Side-chain swaps in a minibinder against a Dyella response regulator

The starting design was a 93-residue minibinder that laid its fourth and fifth helices against a response regulator from Dyella, or possibly one domain of that protein. All the structures and binding outcomes here came from computation, and none was measured in a lab.

Target sequence: MKTVLLVDDNRDVLEVTAFMLEDAGYEVVAAHSSEQALQVASVRPDIGVVVTDLNLKQGMSGIEMGKAMHDEGLKCPMIVMSGDCEPPWEELQSWMRYLPKPFDRKTLLAAITEHA

Starting design: PPRPRTLDEFERALLAAYPGYGERVEAAVAVARRVKERLDREAEHDAAVRAYGGSAWVDDLLDQVLRAGRGDPALRESVIRRAERILARAEAQ

A model of the two together, with the target as the first chain:
Amino acid sequence: MKTVLLVDDNRDVLEVTAFMLEDAGYEVVAAHSSEQALQVASVRPDIGVVVTDLNLKQGMSGIEMGKAMHDEGLKCPMIVMSGDCEPPWEELQSWMRYLPKPFDRKTLLAAITEHA
Amino acid sequence: PPRPRTLDEFERALLAAYPGYGERVEAAVAVARRVKERLDREAEHDAAVRAYGGSAWVDDLLDQVLRAGRGDPALRESVIRRAERILARAEAQ
């Protein structure tokens, strides 16, 4: 597991999070929308974990997007990030783990290592 | 060492971690200060800004730059250039 698909519609947050992951030795493929993320997932079967914001501006939520990827054959773990106080437990699938914002570098990397 | 808590603390740590880059470190922290001040003001009135944590990502960027500069001197030029680009884009918004 060396490739992370990172999805967040805030470009600055996306680049800083990618920097954290790259520094830790991951290859990062970044997407700023659910539509772009689905397109990337369809051509990158080597993605070993998806890290996504729950709330994406346009299109699907991160959970809906993850279900669509899974239905199309990307059977990898997923980390769903949100600033919401309560995780949407009923919506999370068994391959999804919730990560509340804000999180530090250590917490993000531990979630990826433990889940993947 | 514990993560710096203020921009002044970040600047001192970065100057130590990036010998020979003093002007660029000072300039980058000045941009970070302006970006953080803008984002803090926006977070008072903009739910989208609050949802991604306001100005917290700026601190995360500076911390990541600090870690990289301490870890491998060969990476310092590329890392500070990356930080400069991210901060400049954010300031332009």
């Amino acid at each position: 597991m060396k490739t992370v698909l990172l999805v967040d519609d805030n470009r600055d947050v996306l680049e800083v999070t990618a920097f954290m992951l790259e520094d830790a030795g991951y290859e990062v493929v970044a997407a700023h929308s659910s539509e772009q993320a689905l397109q990337v997932a369809s051509v990158r079967p080597d993605i070993g974990v998806v890290v996504t914001d729950l709330n994406l501006k346009q299109g699907m939520s991160g959970i809906e997007m993850g279900k669509a990827m899974h239905d199309e054959g990307l059977k990898c773990p997923m980390i769903v990030m949100s600033g919401d106080c309560e995780p949407p437990w009923e919506e999370l699938q068994s391959w999804m783990r919730y990560l509340p914002k804000p999180f530090d570098r250590k917490t993000l990397l531990a979630a990826i290592t433990e889940h993947a | 060492p514990p993560r710096p808590r203020t921009l002044d603390e970040f600047e001192r740590a970065l100057l130590a971690a990036y010998p020979g880059y003093g002007e660029r470190v000072e300039a980058a922290v000045a941009v970070a200060r302006r970006v953080k001040e803008r984002l803090d003001r926006e977070a008072e009135h903009d739910a989208a800004v609050r949802a991604y944590g306001g100005s917290a990502w700026v601190d995360d960027l500076l911390d990541q730059v600090l870690r990289a500069g301490r870890g491998d001197p060969a990476l310092r030029e590329s890392v500070i250039r990356r930080a400069e680009r991210i901060l400049a884009r954010a300031e332009a918004q």

Most of the interface ran along one target helix. From binder helix 4, W57, D60, L61 and Q64 covered a hydrophobic strip made of the target's V13, V16, F19 and M20, while R67 lay against target R105. From helix 5, V79 and R82 also met target F19, I86 rested on target E15, and R82 and R89 formed salt bridges with the acidic residues beside the strip. Binder Y52 reached in from helix 3.

Each candidate was made from the best design so far, called the baseline, and compared with it. Swaps always refer to binder residues.

1. Q64W+V79L changed two residues that lay against target F19. Q64 also touched the target's M20 and hydrogen-bonded to its D23 and R105. The candidate scored far below the baseline, and no reliable bound arrangement emerged. Two larger side chains may have crowded the phenylalanine, though neither swap was tested alone.

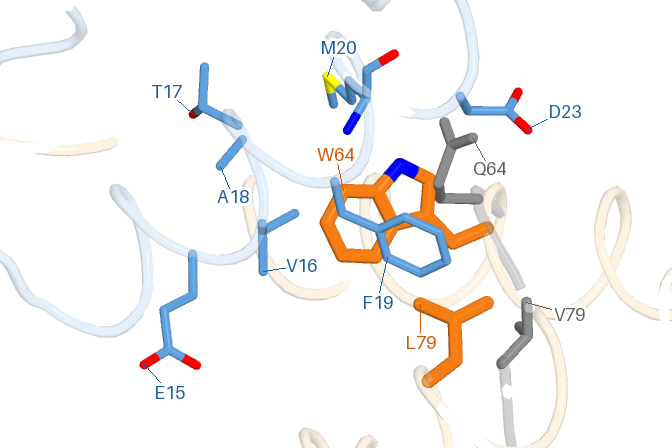
Q64W+V79L laid onto the earlier pose near target F19, M20 and D23, with old side chains in gray, new ones in orange and target residues in blue. Each close-up shows one of several predicted models, with close polar atoms joined by dashes; the text follows the consensus of the predictions, so the two can differ.

2. Y52S+D60T replaced a tyrosine resting on target N10 and V13 and an aspartate resting on target M20. The result was a far better predicted binder and became the baseline. S52 kept only the contact with target N10, and T60 settled against target V16. Taking a negative charge off a hydrophobic surface plausibly helped, since a carboxylate is costly to pull out of water, but the smaller residue at 52 could also have contributed.

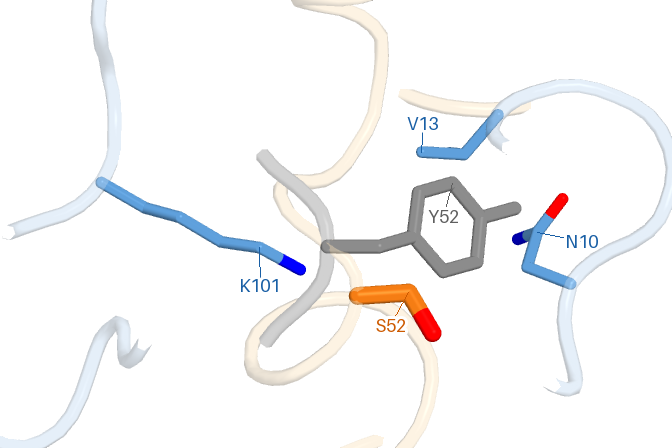
Y52S beside target N10, V13 and K101.

3. In L61I+R89K, the old leucine sat on target V16 and F19, and the old arginine formed a salt bridge with target E15 while leaning on the like-charged target R11. This pair scored far below the baseline. I61 touched the same two residues, and K89 kept the salt bridge but left target R11. Binder S52 and Q64 gained hydrogen bonds, although Q64 lost its packing against target D23. These contacts hardly explained so large a drop; perhaps isoleucine, which branches nearer the backbone, fitted the strip less well.

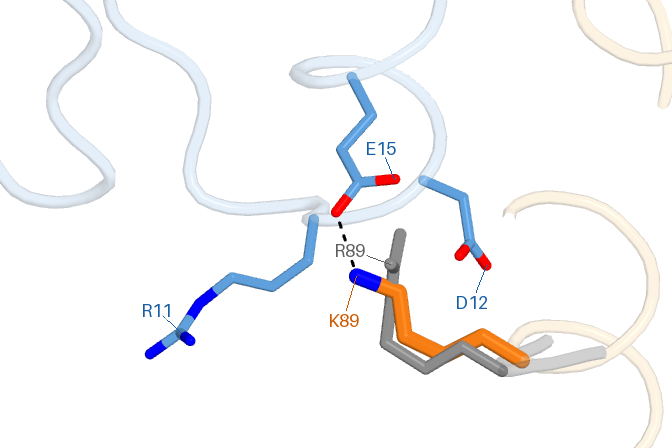
R89K with target R11, D12 and E15.

4. T60F+A68E altered the threonine on target V16 and an alanine with no lasting target contact. It was a poorer predicted binder than the baseline. F60 spread over the target's M20, P102, F103 and D104, E68 reached its F19 and D23, and binder Q64 gained a hydrogen bond to target R105. Repulsion between the new glutamate and target D23 may have outweighed the added packing, or the ring may have been a poor fit.

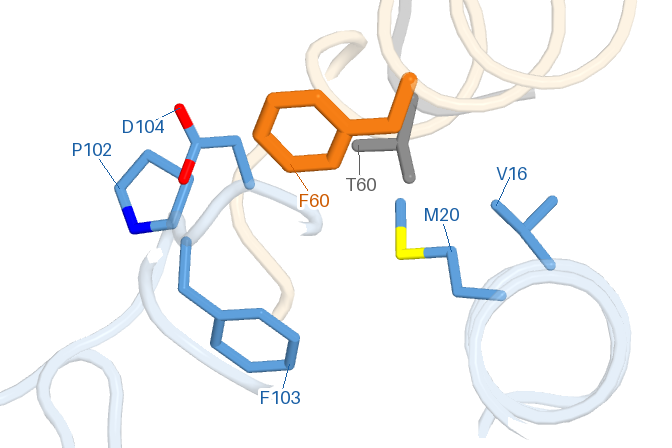
T60F among target V16, M20, P102, F103 and D104.

5. L61W+V65I enlarged the leucine on target V16 and F19, along with a valine that only grazed that phenylalanine. The candidate came out a far poorer predicted binder. W61 met the same partners, and I65 made no consistent contact. Meanwhile, binder Q64 lost both its hydrogen bond and its packing with target D23, and binder R82 lost its salt bridge to target E22. The extra bulk probably pushed these neighbours out of position.

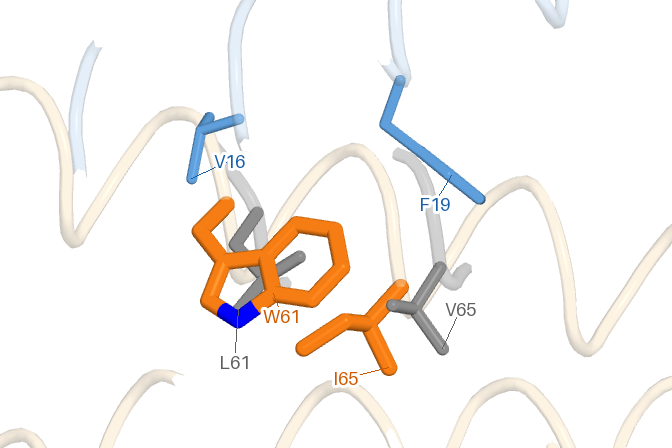
L61W+V65I opposite target V16 and F19.

6. R82Y exchanged an arginine that lay along target F19 and paired with target E22. On its own, this swap scored far below the baseline, leaving no dependable pose. Arginine likely suited the spot because its hydrocarbon stem could cover the ring while its charged tip reached the acid. Tyrosine offered no positive charge and much less flexibility.

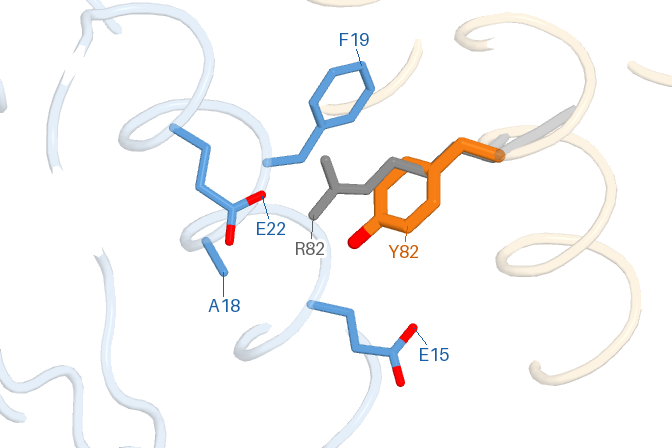
R82Y laid onto the earlier pose, with target E15, A18, F19 and E22.

7. T60N put an amide in place of the threonine touching target V16. It scored above the baseline and was carried forward. N60 lay against target M20 and hydrogen-bonded to the backbone of target F103, while binder I86 lost contact with target E15. The gain probably came from a short, neutral side chain fitting beside the target's loop, where backbone groups can be free to take a partner.

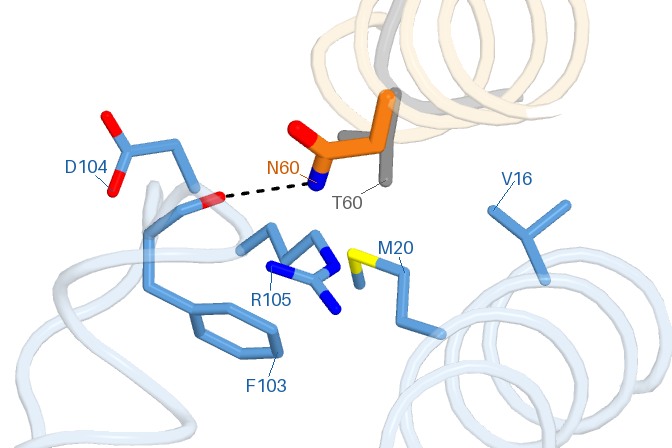
T60N near target V16, M20, F103, D104 and R105.

8. G71R added a long, charged side chain where glycine had made no regular contact with the target. The candidate scored about level with the baseline, so glycine stayed. R71 formed a salt bridge with target D23 but also came close to target R105, and the attraction and repulsion may have cancelled.

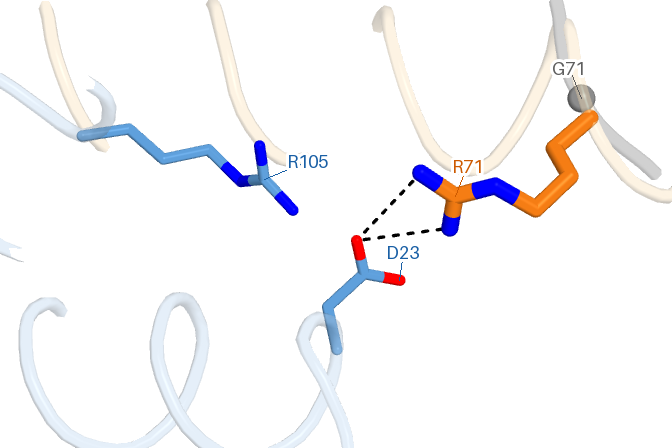
G71R alongside target D23 and R105.

9. N60K+R89E replaced the asparagine contacting target M20 and F103, and reversed the charge of the arginine beside target R11 and E15. A far poorer predicted binder resulted, one that could not be placed on the target with confidence. Lysine may have fitted badly by the loop, and glutamate may have been repelled by target E15, but this pair could not separate the two effects.

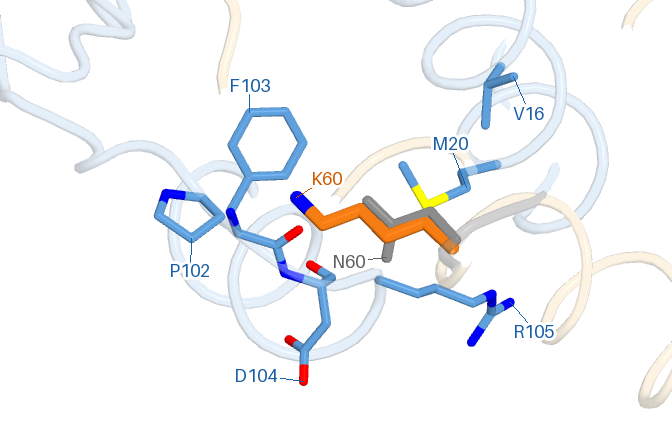
N60K laid onto the earlier pose, near target V16, M20 and P102 through R105.

10. R50Q+R82I removed two arginines. R50 had no persistent target partner, whereas R82 engaged target F19 and E22. The candidate fell far below the baseline, and its bound position was uncertain. Given the result of R82Y alone, the likelier cause was isoleucine at 82, which lacked arginine's reach and charge.

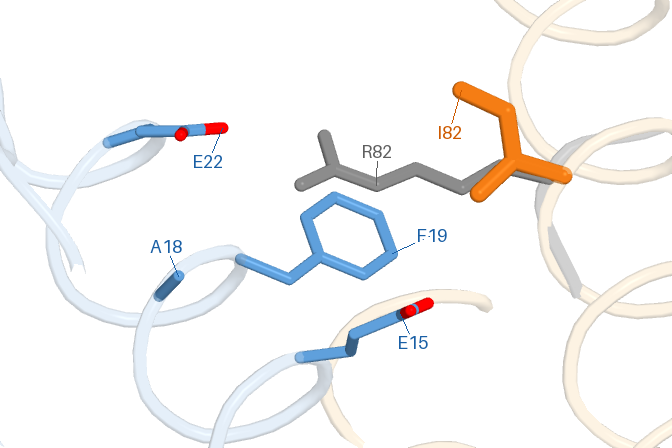
R82I laid onto the earlier pose beside target E15, A18, F19 and E22.

11. N60L+V79Q changed the asparagine bonded to the backbone of target F103 and the valine against target F19. This made a poorer predicted binder. L60 touched target M20, F103 and D104, Q79 stayed on target F19, and binder I86 regained target E15. Leucine's side chain could not form the hydrogen bond, a plausible cost, although Q79 may have shared the blame.

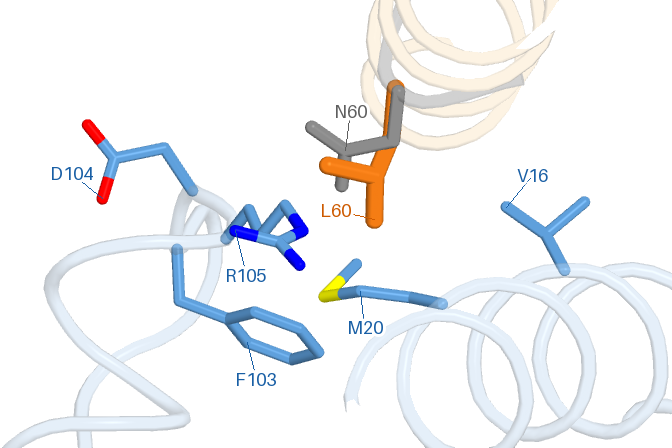
N60L with target V16, M20, F103, D104 and R105.

12. Q64V+V79S shrank two residues that touched target F19, with Q64 also contacting target M20 and hydrogen-bonding to target D23. The candidate scored above the baseline and replaced it. V64 kept all three partners without the hydrogen bond, and S79 only brushed the phenylalanine. Binder V65 now packed against target F19, and binder I86 against target E15. Smaller side chains may have let the helices settle closer, consistent with the drop when both positions were enlarged, but neither swap could be credited alone.

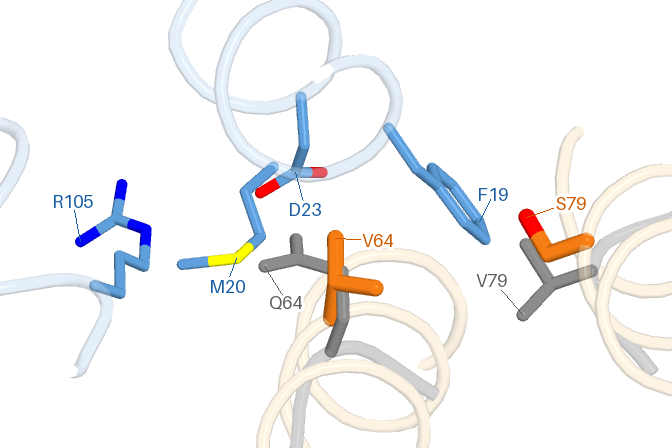
Q64V+V79S around target F19, M20, D23 and R105.

13. N60Q+D63Y lengthened the amide at target M20 and F103 and replaced an aspartate that skimmed target R105. Together they scored below the baseline. Q60 retained both the packing and the backbone hydrogen bond, and Y63 was as marginal a contact as the aspartate had been. The contacts left the loss unexplained, though keeping that bond was evidently not enough.

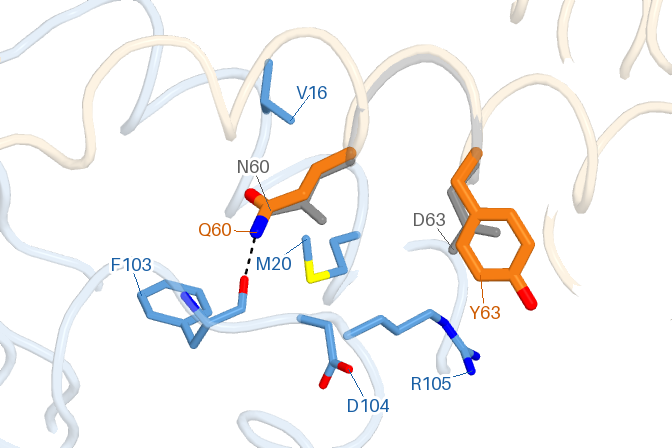
N60Q+D63Y next to target M20, F103 and R105.

14. S79T added a methyl group to the serine at the edge of target F19. Predicted binding was essentially unchanged, and the baseline kept its serine. T79 packed against the ring while binder V65 lost its own contact there, which suggested an even trade.

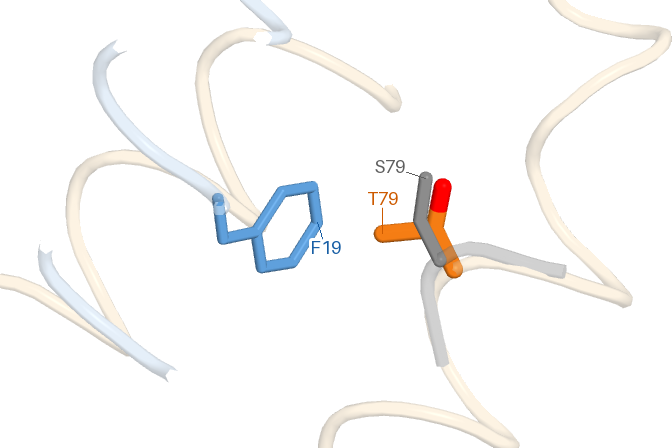
S79T beside target F19.

15. S79W+R82Y put aromatic rings in place of the serine near target F19 and the arginine spanning target F19 and E22. The candidate was a far poorer predicted binder. Its pose shifted, neither new residue held a target contact, and binder V64, V65 and I86 lost their packing on target D23, F19 and E15, respectively. R82Y had been damaging alone, so it may have accounted for much of the decline.

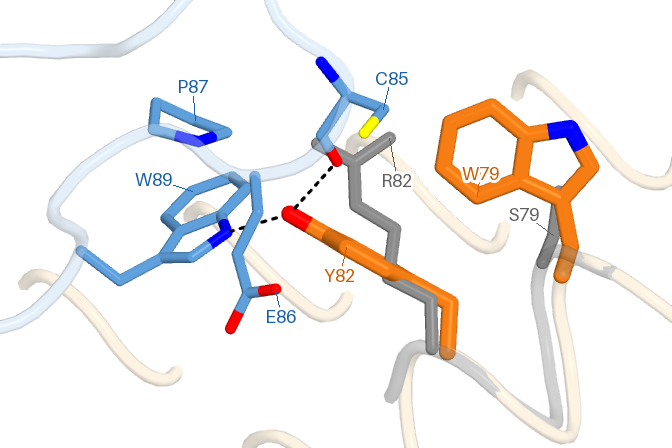
S79W+R82Y with the old binder laid onto the new pose, near target C85, E86, P87 and W89.

16. W57K+R82M replaced the tryptophan covering target D12, V13 and V16, together with the arginine at target F19 and E22. It scored far below the baseline and yielded no trustworthy pose. Methionine could not make a salt bridge, and lysine lacked tryptophan's broad hydrophobic face. Either loss might have been decisive.

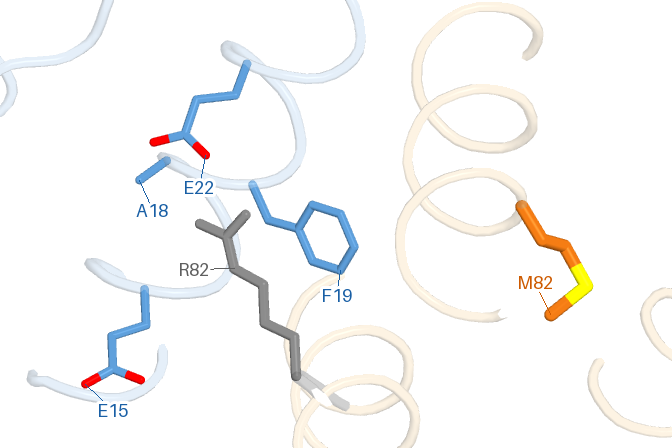
R82M laid onto the earlier pose, facing target E15, A18, F19 and E22.

17. A68R+R89E changed an alanine just within reach of target D23 and an arginine that lay against target R11 while pairing with target D12 and E15. The candidate scored about the same as the baseline and was not kept. R68 packed against target F19 and formed a salt bridge with target D23, whereas E89 sat near the like-charged target E15. Binder R85 picked up a salt bridge to that glutamate, binder Q93 hydrogen-bonded to target D12, and binder V65 left target F19. The new pairings may have offset the lost ones.

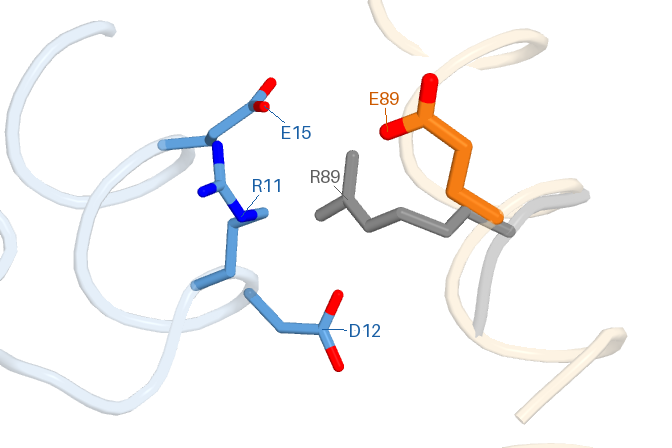
R89E near target R11, D12 and E15.

The best design overall was candidate 12, which differed from the start by Y52S+D60N+Q64V+V79S. It was a far better predicted binder than the starting design, and its interface was modelled with confidence.

Final design: PPRPRTLDEFERALLAAYPGYGERVEAAVAVARRVKERLDREAEHDAAVRASGGSAWVDNLLDVVLRAGRGDPALRESSIRRAERILARAEAQ

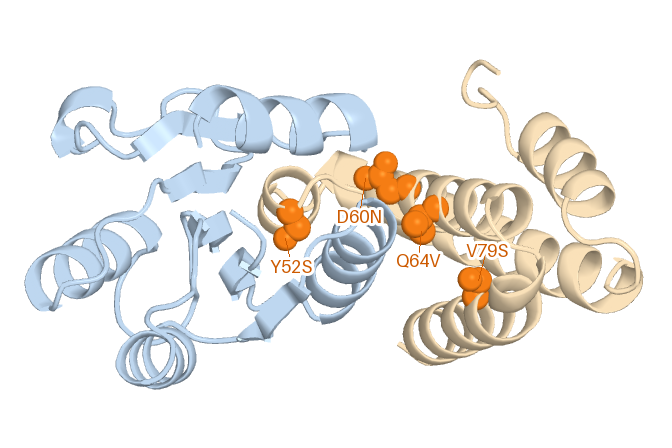
The whole final complex, with the target in pale blue, the binder in pale orange and the side chains that differ from the start as orange spheres.

Against this target, the predictions favored a closely fitted hydrophobic cover for the target's V13, V16, F19 and M20. Binder W57 and L61 supplied it along with the compact V64 and V65, although W57 and L61 were only ever changed alongside other residues. Asparagine did best at binder position 60, where it reached the backbone of target F103. Small serines at binder positions 52 and 79 each arrived in a favorable pair of swaps.

Along the target's acidic edge, the predictions favored arginine. Binder R82 covered target F19 while pairing with target E22, and every candidate without it scored far lower. Binder R89 paired with target D12 and E15, but appeared replaceable when other salt bridges formed. The changes to avoid were losing R82, adding bulk at binder positions 61 and 64 and, more tentatively, placing a charge at 60 or an acid beside target D23. Extra contacts alone did not reliably make a better predicted binder.